The starting design is a nanobody of 118 residues, seated against helices and loops of a CoA-binding protein from Bacteroidota. All structures and binding outcomes here are computational estimates, and none has been measured.

Target: MRESKRTLVIGATPKPERYAYMATEMLHDFGHEVIPYGIKKGAIGEFTILNEWPTDDNFDTITLYINPNIQENFYDRILALKPNRIIFNPGTENLVLTKMAQSQNIVTLEACTLVLLRTNQY

Starting nanobody: EVQLLESGGGEVQPGGSLRLSCAASGFTISEYFMHWYRQAPGKQREWVSTIMLRGGTKYAESVKGRFTISRDNAKNTLYLQMSSLRAEDTAVYYCARPDDSKPDTNVWGQGTLVTVKP

Structure prediction before any mutation:
Amino acid sequence: MRESKRTLVIGATPKPERYAYMATEMLHDFGHEVIPYGIKKGAIGEFTILNEWPTDDNFDTITLYINPNIQENFYDRILALKPNRIIFNPGTENLVLTKMAQSQNIVTLEACTLVLLRTNQY
Amino acid sequence: EVQLLESGGGEVQPGGSLRLSCAASGFTISEYFMHWYRQAPGKQREWVSTIMLRGGTKYAESVKGRFTISRDNAKNTLYLQMSSLRAEDTAVYYCARPDDSKPDTNVWGQGTLVTVKP
């Protein structure tokens, strides 16, 4: 039995054709607790997109679907959640955040979340 | 090699129906979110419909109630049943799969032309 990795998806969208939408659905389908977060209002299946920053949540993983420029607004907040892992999906790679996370012993990974799930590497 | 091959396009009268097919090879269709897109002359390619891993479906507002996406896992084939067709549905229709190697991109088929006569 694989353990659920409680996951915050940053950059969630109600548009089914976007990877953040697909990742949210796939994380749920693979047995992971998932919290989609973003500025866009709406739902992804049964999940309402969270528009206020979560507090006191024990996330295992934060997976990023926001570009490095937008990430600059989130550095302190992301690190304050103290996840075990941050995943930089293609197009979201950010050396500054990577170095900050690594200095706090947070694992960083440049990978597609959909691929990690499909190949049982999540 | 991953391939998507659309078929079933043609000319149709307003109010008519067509069924598009997309034969997939090189991967298992049920392991991926699968999409239909369309591109009308002079316009950007736009999303039409998605079928999800567990069979749930989503549609663009412009086609809701008229189009039905489905798949046949045994034939590794995606379908788009179109009914109540309108002139504005005239477009090249594309089958799409998320691209594992490129962010927010798709592997595309060659497309099949649907023309709704005025």

Numbering is sequential along each chain and follows no antibody scheme. The binder's CDR1 lays F33 on the target helix bearing M22, E25 and M26, while CDR2 follows that helix to D29. Framework W47 covers target P16 and E17. CDR3 gathers around target Y19 and forms salt bridges from D104 to target R18 and from D100 to target R118. Each variant is made from, and compared with, the best design so far, called the parent sequence.

With H35F, the binder is expected to bind less tightly. This CDR1 histidine rests against target E17, whereas phenylalanine lies against target M22. A polar ring may be the better neighbour for the glutamate, and histidine stays.

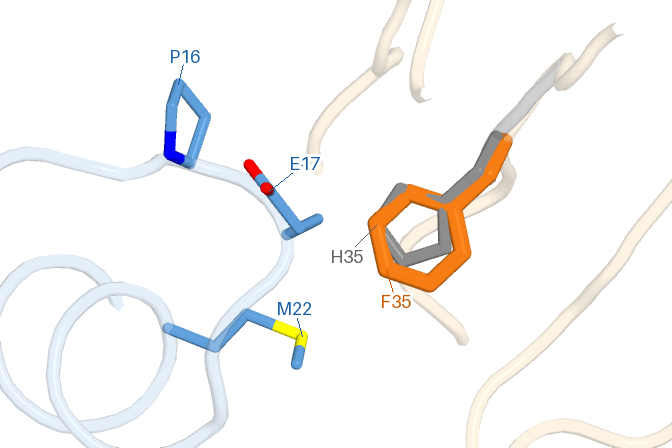
H35F beside target P16, E17 and M22, with the old side chain gray, the new one orange and target residues blue. These views use one predicted model apiece and draw its polar contacts as dashes; some don't hold up in repeat predictions, and the text doesn't count them.

Variant M52N is predicted to enhance affinity. In CDR2, methionine lies against target E25; the shorter asparagine only grazes it, and binder L53 eases away from target M26. Reduced contact does not explain a gain, although a small amide may suit the acidic surroundings better than a hydrophobic chain. M52N enters the parent sequence.

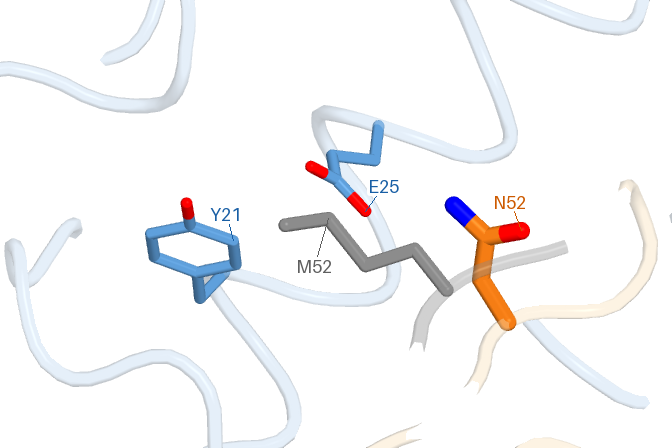
M52N beside target Y21 and E25.

Against the target, Y32E+H35Y+D99N is predicted to perform far worse than the parent sequence. Beforehand, binder Y32 hydrogen-bonds to target R118, H35 now meets target M22, and the D99 backbone bonds to target Y19. The variant cannot be placed reliably, so its contacts are unknown and no single mutation can be blamed.

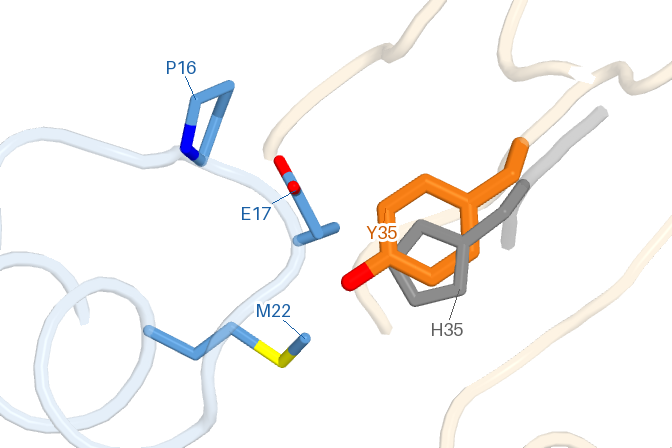
H35Y with target P16, E17 and M22.

For N52K+S101F+D104W, predicted binding moves sharply downward. K52 gains a salt bridge to target E25 and a hydrogen bond to target Y21, while F101 in CDR3 finds no lasting partner. W104 reaches target Y65 and P90, but gives up the aspartate's salt bridge to target R18 and its bond to the target Y19 backbone. Those losses may outweigh the added contacts.

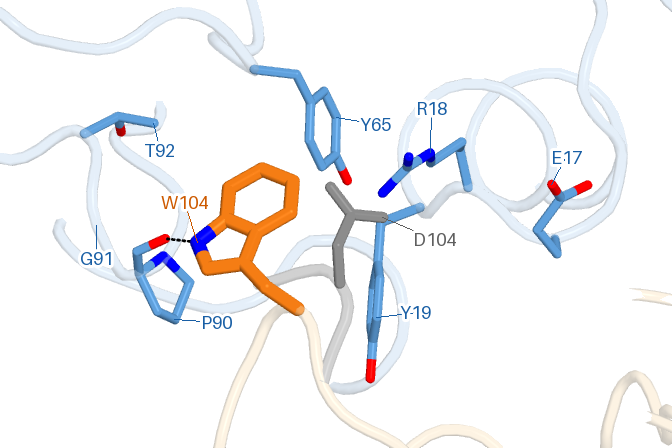
D104W among target R18, Y19, Y65 and P90.

With F33Y+R54K+D104G, weaker binding is expected. Y33 adds a hydrogen bond to target E25, but K54 lacks the salt bridge that arginine makes with target D29 in the parent sequence. Glycine has no side chain to hold target R18 and Y19. Hydrogen bonds from binder Y32 to target R118 and from binder D99 to target Y19 also disappear, leaving several possible causes.

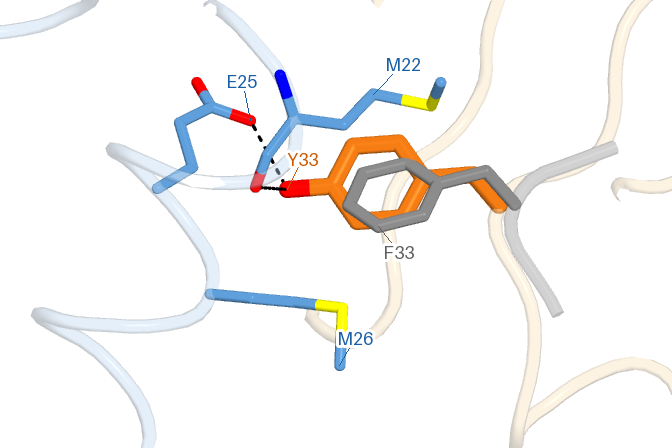
F33Y against target M22, E25 and M26.

Variant L53F+D104L is predicted to lower affinity greatly. F53 spreads over target M26, D29 and F30, where leucine only brushed M26. L104 still touches target Y19, but can neither accept a hydrogen bond from its backbone nor pair with target R18. Leucine resembles aspartate in shape, so the missing carboxylate is a plausible cause, though it is not isolated here.

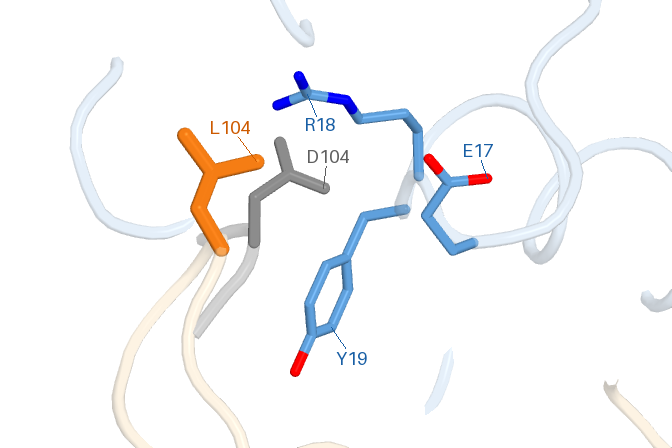
D104L beside target E17, R18 and Y19.

In the calculations, F33T+R54H+P98I fares far worse than the parent sequence. It replaces the ring covering target M22 and M26, the arginine paired with target D29, and the CDR3 proline resting on target Y19 and M22. No dependable arrangement of the complex emerges, so the effects on packing, charge and loop shape cannot be separated.

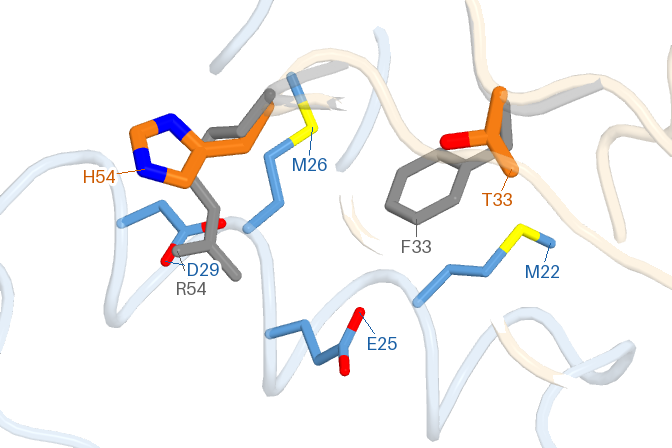
F33T and R54H overlaid on the earlier pose, with target M22, E25, M26 and D29.

E31R+N52F sends predicted binding steeply down. F52 lies against target Y21 and E25, and R31 in CDR1 bonds to the backbone of target R118, but binder Y32 loses its hydrogen bond to that arginine. Placing a positive charge beside another could be costly, as could returning a hydrophobic group to the glutamate's side.

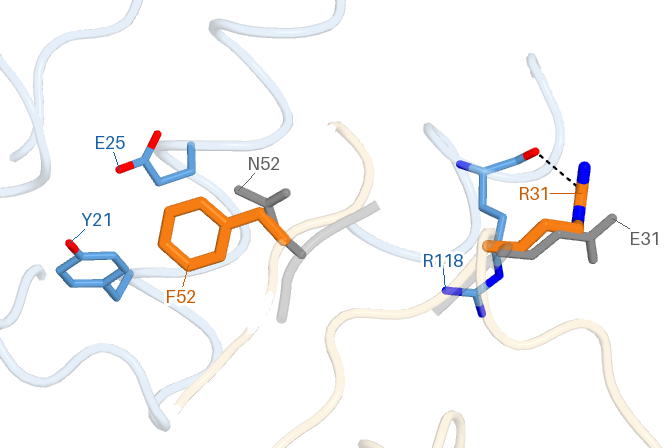
N52F and E31R with target Y21, E25 and R118.

With Y32A+N52R, the binder is expected to bind much less tightly. R52 forms salt bridges with target E25 and D29, while alanine abandons the tyrosine's packing and hydrogen bond at target R118. Either that loss dominates or the long arginine brings a cost of its own, since exposed salt bridges often repay little of the price of displacing water.

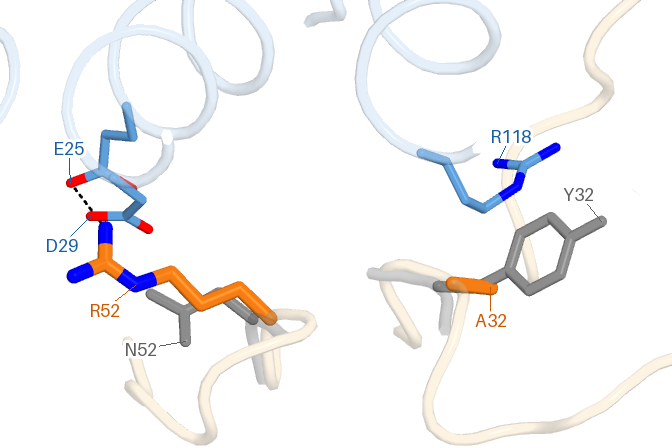
N52R and Y32A with target E25, D29 and R118.

Variant F33Y is predicted to preserve affinity. The ring still covers target M22 and M26, and its hydroxyl bonds to target E25, while binder H35 loses contact with target M22. The parent sequence is unchanged. This result suggests that the earlier decline with F33Y+R54K+D104G owes more to the other two mutations.

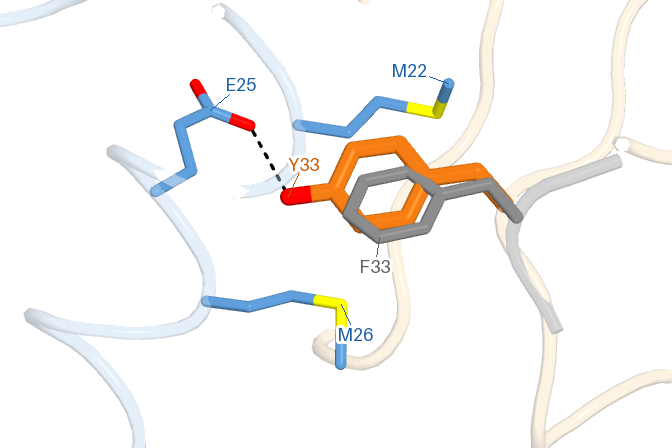
F33Y beside target M22, E25 and M26.

Against the target, K102G+P103I is computed to outperform the parent sequence. At CDR3 position 103, proline meets only target P90, whereas isoleucine also reaches the rings of target Y19 and Y65, a good setting for a branched hydrocarbon. G102 loses a backbone hydrogen bond to target Y19 but may let the loop adjust. Elsewhere, binder F33, T50 and L53 gain contact with target E25, P16 and M26, respectively, and binder H35 leaves target M22. Both mutations are carried forward, their separate shares unknown.

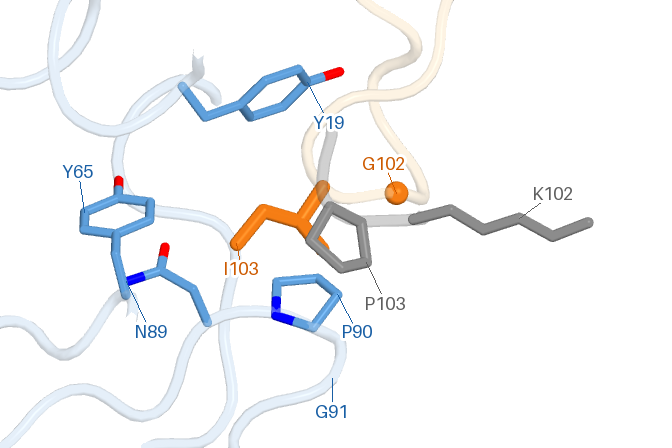
P103I and K102G among target Y19, Y65 and P90.

G102I moves predicted binding in neither direction. Like glycine, isoleucine only skims target Y19 and P90, so its extra bulk apparently finds little use. Binder K58 gains a salt bridge to target E25, while the recent contacts of F33 with target E25 and T50 with target P16 lapse. Glycine is retained.

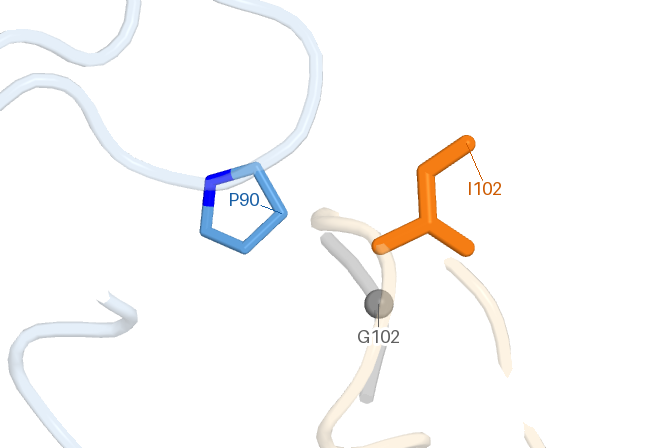
G102I near target P90.

With F33I, looser binding is expected. Phenylalanine spans target M22, E25 and M26, but isoleucine reaches only M22. Among other shifts, binder N52 loses the hydrogen bond it makes to target E25 in the current parent sequence. A broad aromatic ring seems to cover this helix better than a compact, branched chain.

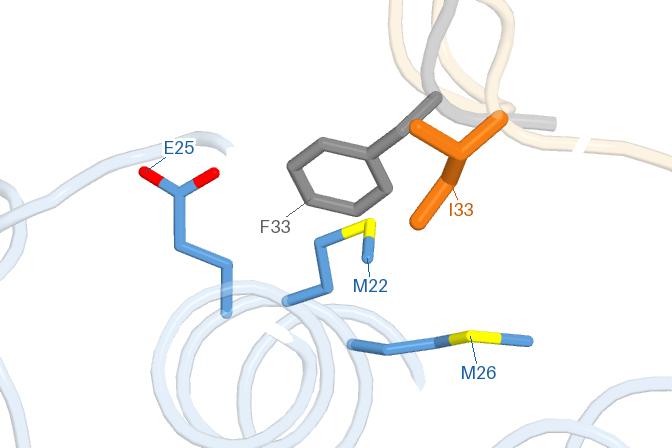
F33I against target M22, E25 and M26.

Variant D104V is predicted to reduce affinity severely. Valine loses the salt bridge to target R18 and the hydrogen bond to the target Y19 backbone, and scarcely reaches Y19 at all. Binder I103 also comes away from target Y19, Y65 and P90. This single mutation isolates the aspartate's importance and suggests that it holds the neighbouring part of CDR3 in place.

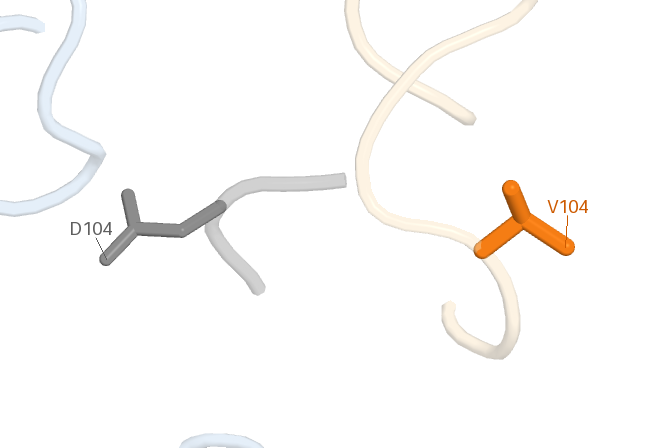
D104V with the old binder overlaid on the new pose and no target residue near enough to draw.

Y32W is modelled as performing far worse than the parent sequence. Tryptophan still lies against target R118 but lacks the tyrosine's hydrogen bond, and binder L53 loses contact with target M26. An aromatic ring alone appears insufficient here; the hydroxyl, the smaller size or both may matter.

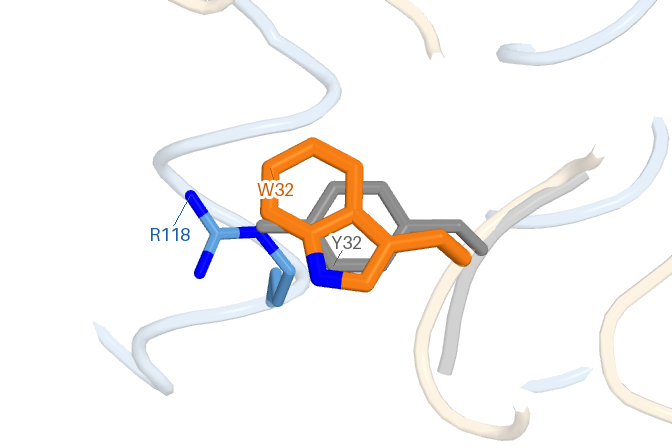
Y32W beside target R118.

For P98L+D104M, the computed trend in binding is strongly downward. The mutations remove the rigid proline against target Y19 and M22 and the carboxylate holding target R18 and Y19. No trustworthy pose is found. Given D104V, losing the aspartate could be enough, which leaves the proline's own contribution uncertain.

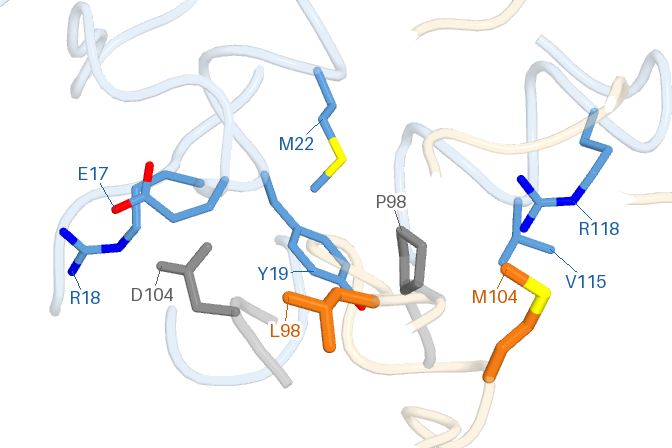
D104M and P98L overlaid on the earlier pose, with target R18, Y19, M22, V115 and R118.

With N52M+I103P, the binder is expected to hold the target much less tightly. These reversions remove the asparagine bonded to target E25 and the isoleucine against target Y19, Y65 and P90, and the variant has no reliable placement. Only K102G still distinguishes it from the starting design, so glycine alone seems unable to sustain the gains.

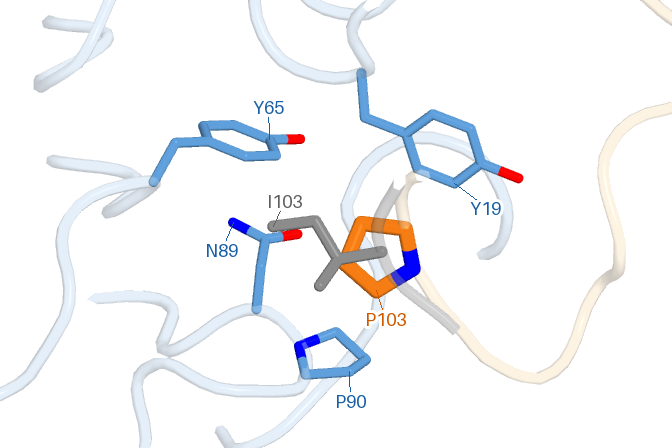
I103P among target Y19, Y65, N89 and P90.

Variant F33Y+K58Y+D99K is predicted to raise affinity. In CDR2, Y58 keeps the lysine's contact with target P16, extends over target Y21 and E25, and hydrogen-bonds to the glutamate. Y33 also bonds to target E25 while still covering target M22 and M26. K99 retains the bond to target Y19 despite the charge reversal, as befits a backbone contact. Y58 is a plausible source of the gain, since F33Y alone was neutral in an earlier parent sequence, but no variant isolates it. All three mutations are kept.

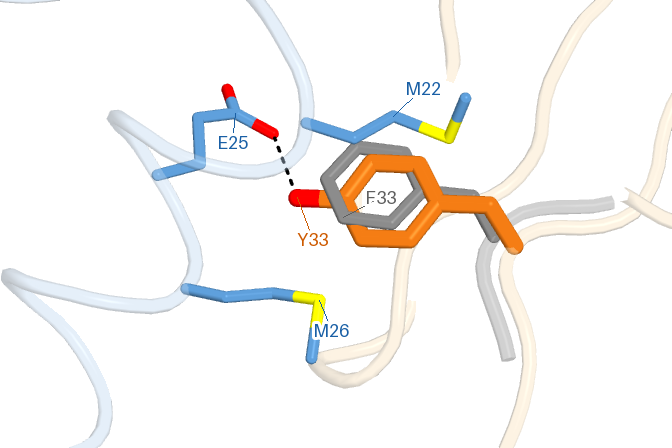
F33Y with target M22, E25 and M26.

The best design overall is F33Y+M52N+K58Y+D99K+K102G+P103I. Its interface is modelled with confidence, and it is predicted to bind far better than the starting nanobody.

Final sequence: EVQLLESGGGEVQPGGSLRLSCAASGFTISEYYMHWYRQAPGKQREWVSTINLRGGTYYAESVKGRFTISRDNAKNTLYLQMSSLRAEDTAVYYCARPKDSGIDTNVWGQGTLVTVKP

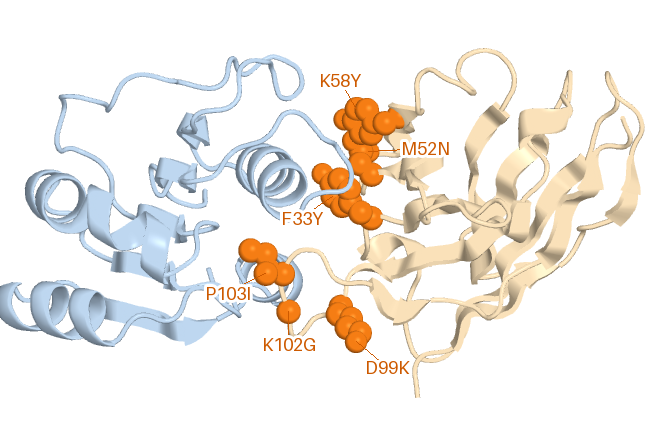
The final complex, with the target pale blue, the binder pale orange and side chains that differ from the start as orange spheres.

The predictions favor a binder that keeps aspartate at 104, engaging target R18 and the Y19 backbone, and tyrosine at 32 against target R118, which binder D100 also holds. Along the target helix, they favor phenylalanine or tyrosine at 33 over target M22 and M26, and neutral hydrogen-bond donors around target E25: asparagine at 52, joined in the best design by Y33 and Y58. Histidine is preferred to phenylalanine at 35, and isoleucine at 103, introduced together with G102, suits target Y19 and Y65. Binder W47, R54 and P98 remain in the interface, though none is tested alone, while positions 99 and 102 appear more tolerant.

The changes to avoid are a nonpolar residue at 104, a replacement for the tyrosine at 32 and loss of the ring at 33. Long or bulky side chains at 52 also merit caution, since every variant introducing one, always alongside other mutations, is predicted to bind far worse, even when it adds a salt bridge.